# Fitting an antibody to the ribosomal silencing factor RsfS

This site on RsfS from Chloroflexota poses a mixed chemical problem: exposed aromatic rings lie among acidic side chains and loop backbone. An antibody Fv must cover the nonpolar surface while compensating polar groups for the water they lose.

Target: MLEHINNTTNNSASDAARLTLDVASEKNATDIILMDMRSVCSFTDYFVVATAESRRQMQALVDDIDDTLRKLGTKPNHIEGTTEGGWILLDYVDFIVHVFSPEERDNYQIERYWRNAPVIFKIQ

Starting Fv: VH: QVQLKESGPGLVAPSQSLSITCTVSGFSLTRYHVNWVRQPPGKGLEWLGMISSKGSTSYNSALKSRLSISKDNSKSQVFLKMNSLHTDDTARYYCARLKIFALDYWGQGTTLTVSS VL: DIQMTQSPASLSASVGETVTITCRASGNIVQMLAWYQQKQGKSPQLLVYYSSRLEDGVPSRFSGSGSGTQYSLKINSLQPEDFGSYYCQHNSGNGATFGGGTKLEIK

Folding the sequences together gives this model.
């Protein structure tokens, strides 16, 4: 009976994406958004986008996200980019995490490109 | 270690159907997405469609009515079907793995000739 | 549908020269663009994704840049192995479009 109730809303990907948002907030990332990509992208369900103000904060945030999600059984397909490049991407298949420097956040303008994707949550 | 390999019929008559199989190794079809691309002789690349890790499909709008992409995760195979072939469908057909928004590994391709 | 216009269609240059290939999108693609190299008789190989990010193993003499509707691939200090065809590609998340290609010939 209770297992059927779990199928009325989204799933472990939505929960993991929300947890990632919480980790980013606890690490003082800014401009944190969760985007529902299902209507605009065929290969993933959510984007989590966050800005880290320094290379050190960016690396700490990426490490914490990776560690937290692995403890809950969620591991990435791969992790792309570097702190020196101002962008790191964590690919969890059903959701993708983008951690940007302020400069690269403005350069890539993820929200503008997918402006038709619903924004589920916004922090700052 | 990541490999994709296409196999198909080589030669098909007009109005018939095409079926090409992409066999992959070194990665799981439940975690990566596969695209189909073709290249007519002496011409450029044309995207045909994609199947996602979860089985969702998308197609080139100009060809959508004739295309079908499916897969068998347990056999590590992706299938391209194309109906109502014409001679303009003569091309080399590739399957390629999608890494986010770019195709990082490609098969060697298989040539299809559509001729009477 | 986004259309990709690539120029020039062909280009000749000497070893050691620097060349630039351009790609214009019919609408703002916000750096959602990749570059591929295809040597004669071979499959395409990814060079650049997200407009400016080099794929692992690609020599640093390759670089991508651009924003909005205008994008470029630059090859510094051309080597004999760099000749072949180059393609840009936009991927929207739901589909892809290639540019028409550029054939780079070494003098």
């Amino acid at each position: 009976m209770l297992e059927h109730i779990n199928n009325t809303t989204n799933n472990s990907a939505s929960d993991a994406a929300r947890l990632t948002l919480d980790v980013a907030s606890e690490k003082n990332a800014t401009d944190i958004i969760l985007m529902d990509m299902r209507s605009v992208c065929s290969f993933t369900d959510y984007f989590v986008v966050a800005t880290a103000e320094s290379r050190r904060q960016m690396q700490a945030l990426v490490d914490d996200i990776d560690d937290t999600l692995r403890k809950l059984g969620t591991k990435p397909n791969h992790i792309e980019g570097t702190t020196e490049g101002g962008w790191i991407l964590l690919d969890y298949v059903d959701f993708i995490v983008h951690v940007f420097s302020p400069e690269e956040r403005d350069n890539y303008q993820i929200e503008r490109y997918w402006r038709n994707a619903p924004v589920i949550f916004k922090i700052q | 270690q990541v490999q994709l390999k296409e196999s198909g019929p080589g030669l098909v008559a007009p109005s018939q159907s095409l079926s090409i199989t992409c066999t992959v190794s070194g990665f799981s079809l439940t975690r990566y997405h596969v695209n189909w691309v073709r290249q007519p002789p002496g011409k450029g690349l044309e995207w045909l469609g994609m199947i996602s890790s979860k089985g969702s499909t998308s197609y080139n709008s100009a060809l959508k009515s004739r295309l079908s992409i499916s897969k068998d995760n347990s056999k590590s195979q992706v299938f391209l079907k194309m109906n109502s072939l014409h001679t303009d469908d003569t091309a080399r057909y590739y399957c390629a793995r999608l890494k986010i928004f770019a195709l990082d590994y490609w098969g060697q391709g298989t040539t299809l000739t559509v001729s009477s | 549908d986004i259309q990709m216009t690539q120029s020039p269609a062909s280009l000749s240059a000497s070893v050691g020269e620097t060349v630039t290939i351009t790609c214009r999108a019919s609408g703002n693609i916000v750096q959602m663009l990749a570059w591929y190299q295809q040597k004669q008789g071979k499959s395409p190989q990814l060079l650049v994704y997200y407009s400016s990010r080099l794929e692992d193993g690609v020599p640093s003499r390759f670089s991508g840049s651009g924003s909005g509707t205008q994008y470029s691939l630059k090859i510094n200090s051309l080597q004999p192995e760099d000749f072949g065809s180059y393609y840009c590609q936009h991927n929207s998340g739901n589909g892809a479009t290639f540019g028409g290609g550029t054939k780079l010939e070494i003098k």

Every structure and binding effect described here is a computational prediction, not a measurement. Numbering runs sequentially along each chain. Antibody residues carry VH or VL, and unprefixed residues belong to the target. Each variant is made from, and compared with, the baseline: the best design so far.

## 1. CDR-H2 and CDR-H3

Does the variant with VH S52R and VH F101Y lose or gain affinity? It is predicted to lose a great deal.

VH S52 packs on F43, whereas the arginine lies against S42 without a salt bridge. The tyrosine keeps the phenylalanine's contact with F43 but loses F47 and W114. Poorer aromatic coverage may be responsible, though the mutations cannot be separated.

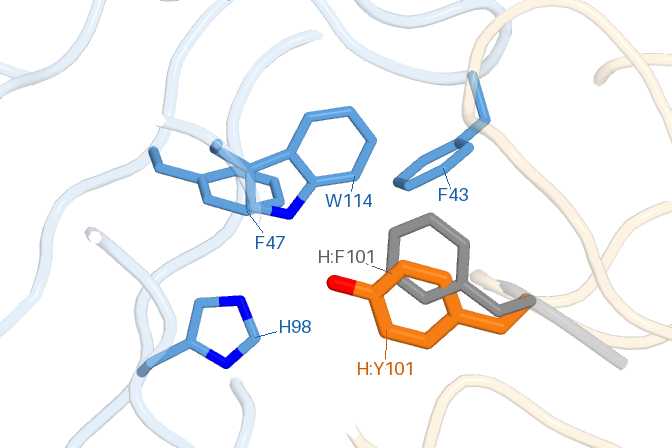
VH F101Y near F43, F47 and W114, with the old side chain gray, the new one orange and target residues blue. In every panel, a dashed line is a polar contact in that particular model; some don't hold up in repeat predictions, and the text doesn't count them.

## 2. CDR-H2 and CDR-H3

Where does VH S52R with VH K99R stand against the baseline? Far behind in predicted binding.

VH R99 preserves the lysine's H78 packing and E80 salt bridge. VH R52 again settles on S42, now hydrogen-bonding to its backbone, while VH M50 loses F43 and VH F101 loses W114. In this pose, the arginine seems to disturb its neighbors.

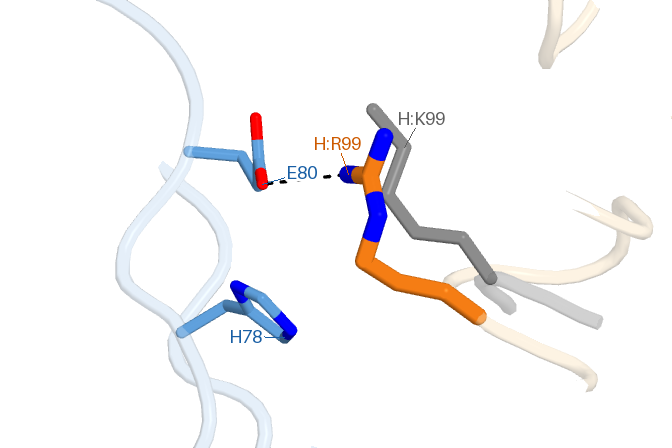
VH K99R beside H78 and E80.

## 3. CDR-H3 and CDR-L1

Does VH K99R with VL Q31R outperform the baseline? No, predicted binding is on par.

VL R31 gives up the glutamine's hydrogen bond to the N107 backbone and gains a salt bridge with E104, perhaps an even trade. VH R99 still reaches E80, and its apparent tolerance points toward VH S52R as the difficulty in variant 2.

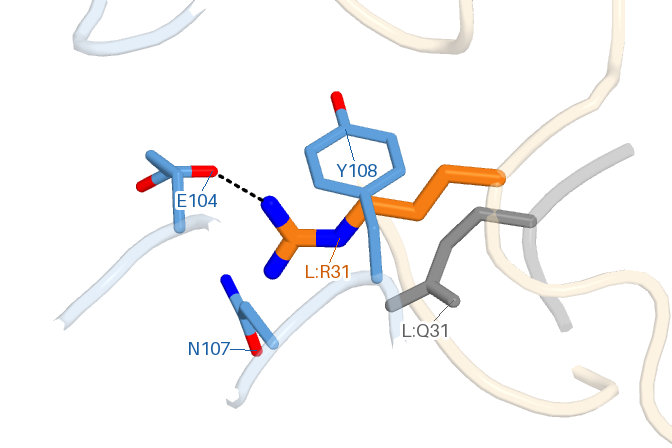
VL Q31R with E104, N107 and Y108.

## 4. CDR-L1 and CDR-L3

With VL V30F and VL N94T, is the complex more or less stable? More stable, the prediction says, and both mutations enter the baseline.

The phenylalanine keeps the valine's contacts with Q109 and Y113 and extends to R112. The threonine packs on C41, replacing the asparagine's hydrogen bonds to V40 and S42. VL N91 also gains a backbone hydrogen bond to Y113. These additions plausibly outweigh the lost bonds and some lost aromatic packing nearby.

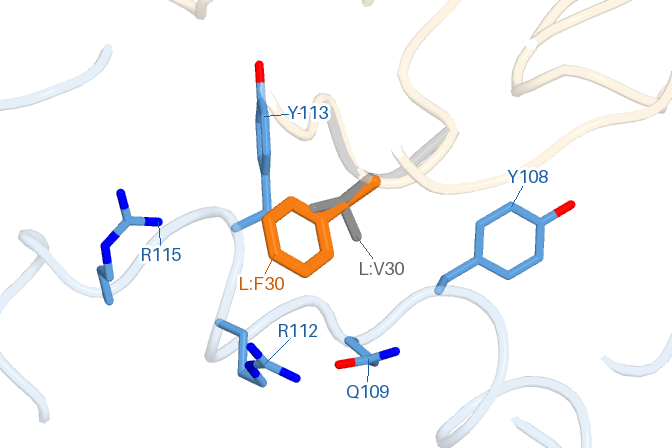
VL V30F against Q109, R112 and Y113.

## 5. CDR-H3 and CDR-L2

Does affinity fall or rise with VH L98I and VL R53Y? It is predicted to fall.

Isoleucine, branched closer to the backbone, fails to hold the leucine's contact with F43. The tyrosine retains a hydrogen bond to the G85 backbone but forfeits the arginine's E104 salt bridge and Y108 hydrogen bond. Either loss could matter.

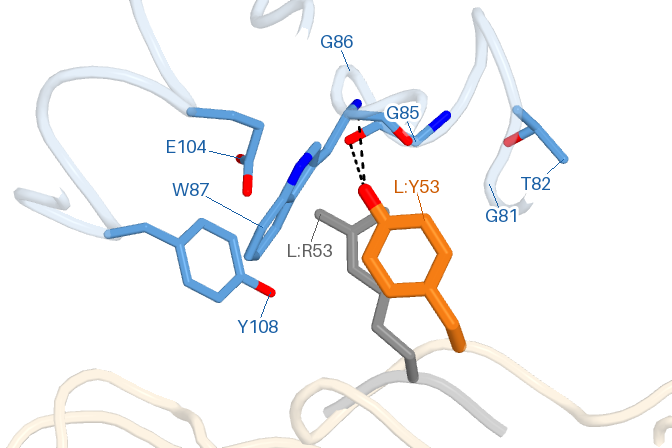
VL R53Y near G85, E104 and Y108.

## 6. CDR-L2 and CDR-L3

Where do VL Y50W and VL T94S leave binding? Level with the baseline, as modelled.

Tryptophan reproduces the tyrosine's contacts with W87 and Y108. Serine, lacking threonine's methyl group, leaves C41 and only grazes V40 and S42. Packing recovered elsewhere on F43, F47 and W114 may compensate.

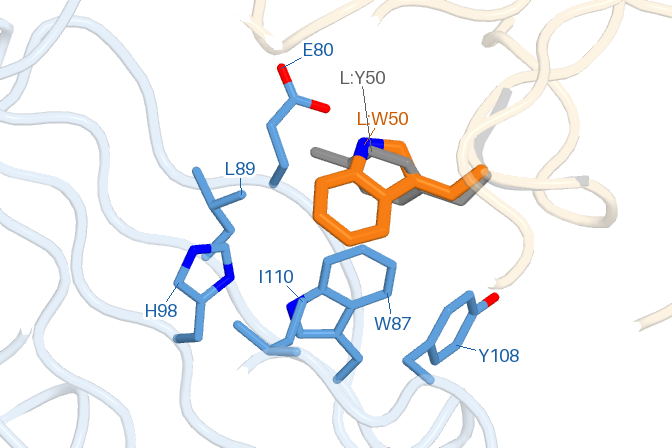
VL Y50W beside W87 and Y108.

## 7. CDR-H2 and CDR-L3

Is VH S53V with VL S92N an improvement? No, it is predicted to underperform.

The valine turns a glancing contact with V93 into packing. The asparagine, like the serine before it, hardly reaches V40, Y113 or W114. These contacts do not explain the decline.

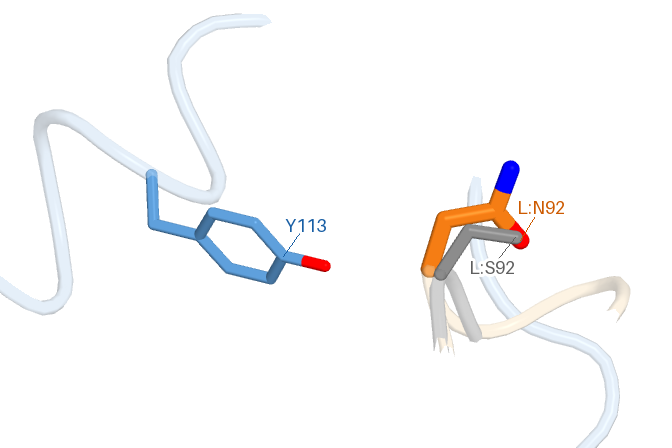
VL S92N near Y113.

## 8. CDR-L1

Would VL F30L and VL M32F make the complex more or less stable? The computed complex is less stable.

Leucine keeps Y113 but loses the ring's reach to Q109 and R112. VL F32 adds I110 to the methionine's Y113 contact, while VL N91 loses its backbone hydrogen bond. Apparently a ring at VL 32 cannot substitute for one at VL 30.

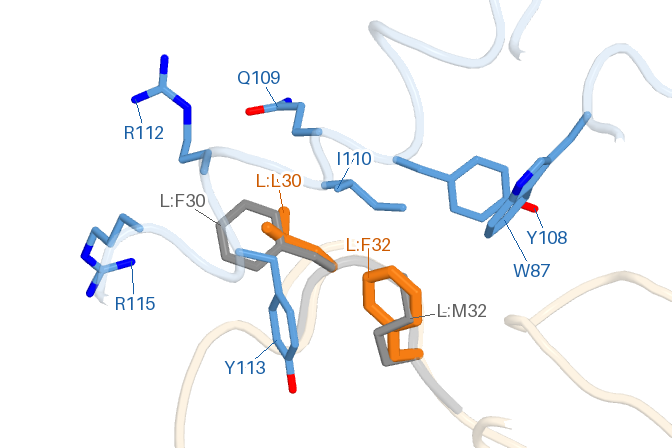
VL F30L and VL M32F around Q109, I110, R112 and Y113.

## 9. CDR-H3 and CDR-L3

Do VH F101W and VL N91L cost or add affinity? Neither, by prediction.

The larger tryptophan adds F47 to the contacts with F43 and W114. However, the leucine loses the backbone hydrogen bond to Y113, and VL T94 leaves C41. The changes may cancel.

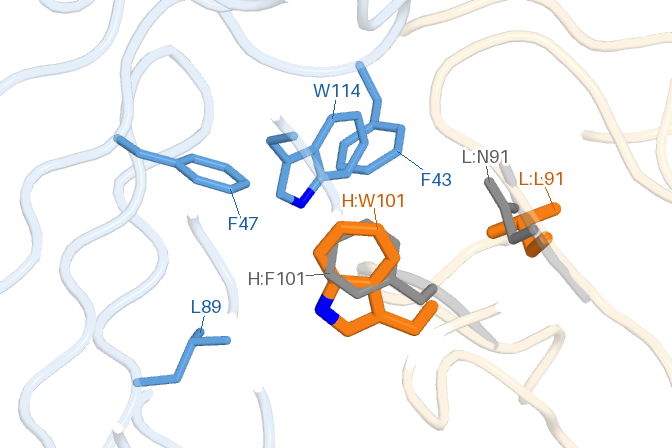
VH F101W and VL N91L, shown with F43, F47 and W114.

## 10. CDR-H3 and CDR-L3

Where does VH I100V with VL N91F stand? Ahead in predicted binding, so both mutations are carried forward.

The smaller valine keeps F43 and L89 while shedding H78, D91 and I96. VL F91 preserves the backbone hydrogen bond to Y113 and adds ring packing on F43. That packing is an attractive explanation, but the valine may contribute too.

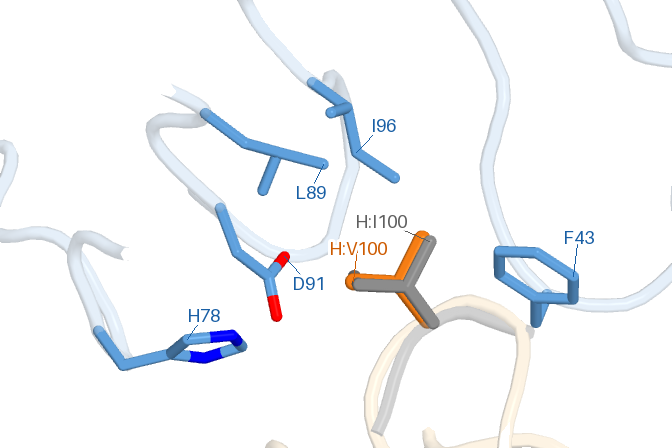
VH I100V among F43, H78, L89, D91 and I96.

## 11. CDR-H3

Does VH L98F with VH K99R beat the baseline? No, their predicted binding is comparable.

Phenylalanine packs on F43 as leucine does, and arginine repeats the lysine's contacts with H78 and E80. Both mutations preserve the local chemistry, which probably explains the tie.

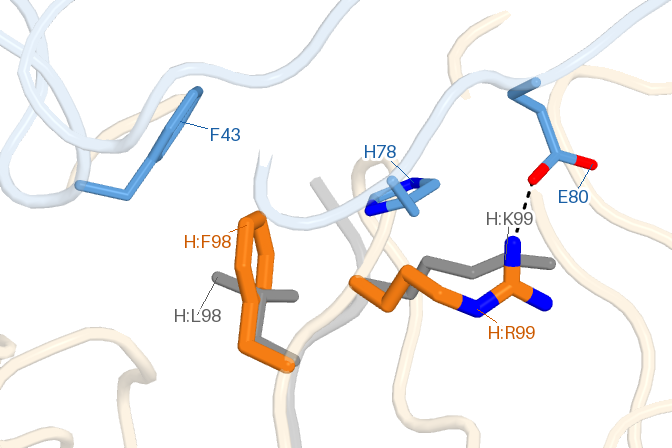
VH K99R and VH L98F with F43, H78 and E80.

## 12. CDR-H1 and CDR-L3

How stable is the complex with VH R31F and VL G93D? It is predicted to be much less stable.

The phenylalanine still packs on N77 and V93 but cannot make the arginine's side-chain hydrogen bonds to N77 and the K75 backbone. The aspartate meets W114 and loses the glycine's backbone hydrogen bond to S42. A charge against a ring is likely a poor replacement.

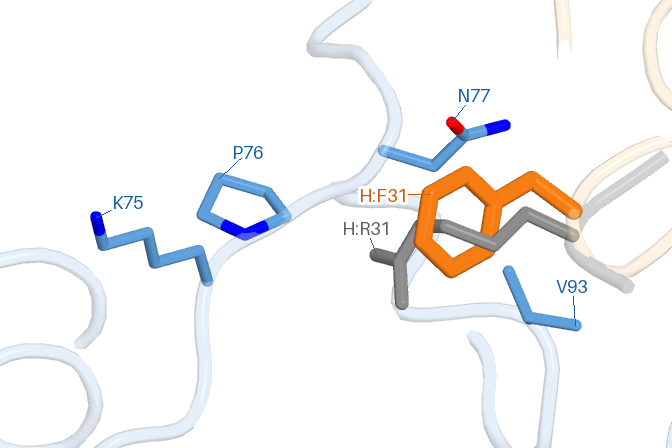
VH R31F near K75, N77 and V93.

## 13. CDR-H3 and CDR-L1

Is affinity lost or gained with VH K99S and VL F30I? A large loss is predicted.

The short serine hydrogen-bonds to H78, giving up the lysine's packing there and its E80 salt bridge. The isoleucine shifts from Q109 and R112 toward Y108 and I110, and neighboring hydrogen bonds to N107 and Y113 disappear. As in variant 8, removing this ring may unsettle the VL contacts.

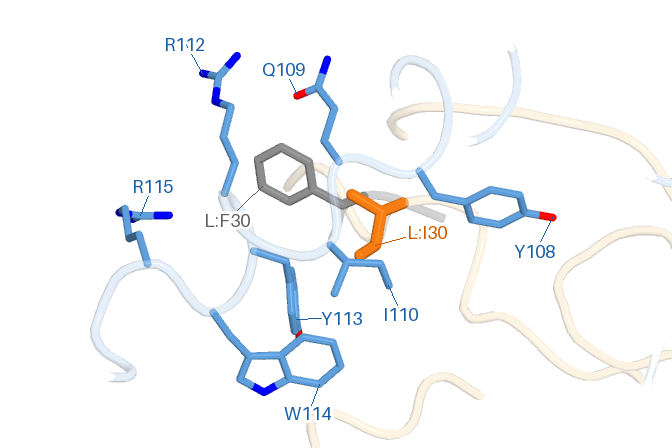
VL F30I among Y108, Q109, I110, R112 and Y113.

## 14. CDR-H2 and CDR-L3

Where do VH K54R and VL G93Y place the design? Far behind the baseline in computed binding.

The arginine keeps the lysine's salt bridge with D45 but not with D94. The tyrosine packs on V40 and W114, yet the S42 backbone bond vanishes again, and VL F91 leaves F43. Together with variant 12, this suggests that glycine's small size or flexibility lets the backbones meet.

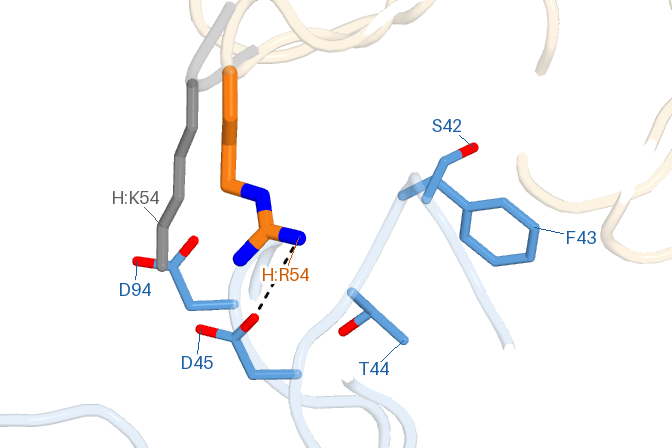
VH K54R near T44, D45 and D94.

## 15. CDR-H2 and CDR-H3

Does VH S52R with VH F101M outperform the baseline? Yes, it is predicted to bind better and becomes the new baseline.

Where the serine only packs on F43, the arginine now adds T44 and salt bridges with D45 and D94. Methionine keeps F43 and W114, exchanging F47 for Y113. The design gains even though VH K54 loses its bridge to D94 and VH K99 its bridge to E80. Unlike in variants 1 and 2, VH R52 finds acidic partners, perhaps because the flexible methionine or the intervening mutations permit a different fit.

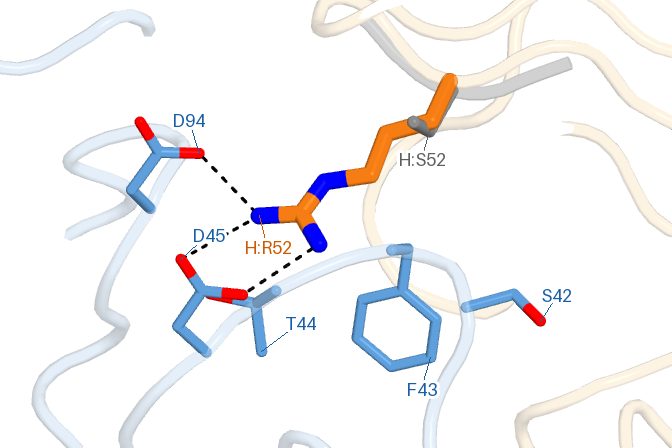
VH S52R with F43, T44, D45 and D94.

## 16. CDR-H2 and CDR-H3

Would VH K54Y and VH K99Q raise or lower the complex's stability? They are predicted to lower it sharply.

In the baseline, VH K54 pairs with D45 and VH K99 packs on H78. The variant's placement is too uncertain to assign new contacts. Removing positive charges near an acidic surface is a possible cause.

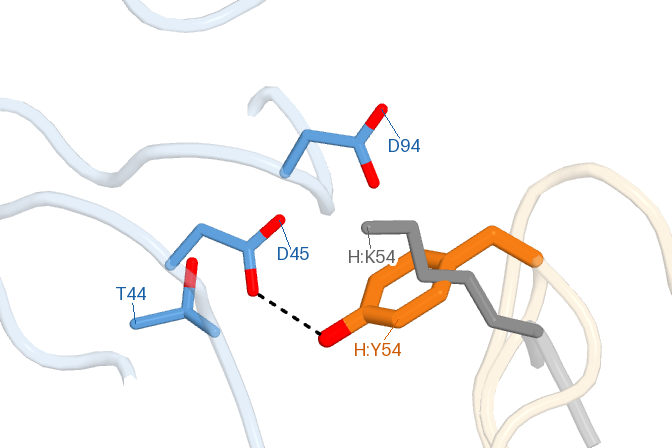
VH K54Y near T44, D45 and D94.

## What this target wants

Variant 15 is the best overall, with a confidently modelled interface and far better predicted binding than the start. It carries VH S52R, VH I100V, VH F101M, VL V30F, VL N91F and VL N94T.

Final Fv: VH: QVQLKESGPGLVAPSQSLSITCTVSGFSLTRYHVNWVRQPPGKGLEWLGMIRSKGSTSYNSALKSRLSISKDNSKSQVFLKMNSLHTDDTARYYCARLKVMALDYWGQGTTLTVSS VL: DIQMTQSPASLSASVGETVTITCRASGNIFQMLAWYQQKQGKSPQLLVYYSSRLEDGVPSRFSGSGSGTQYSLKINSLQPEDFGSYYCQHFSGTGATFGGGTKLEIK

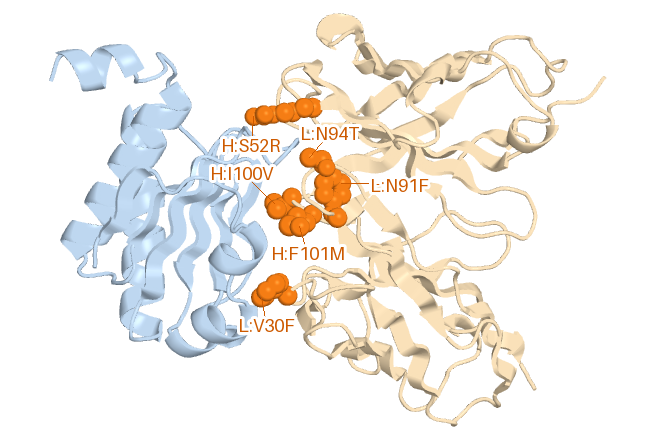
The final complex, with the target pale blue, the binder pale orange and side chains that differ from the start as orange spheres.

The predictions favor nonpolar coverage of F43, Y113 and W114, shared among VH L98, VH V100, VH M101 and VL F91. They also favor phenylalanine at VL 30, reaching Q109 and R112, and an aromatic at VL 50 against W87 and Y108.

Around that core, they favor positive charges with partners: VH R52 and VH K54 at the D45/D94 patch, and VL R53 at E104. VH 99 appears to suit a long basic side chain along H78, even without the E80 bridge. VH R31 and VL G93 supply hydrogen bonds worth keeping.

The models discourage aliphatic replacements at VL 30, side chains as large as aspartate or tyrosine at VL 93, neutral replacements for these basic residues, and an arginine at VH 52 that misses the acids. Because every variant pairs mutations, each single-position preference remains an inference.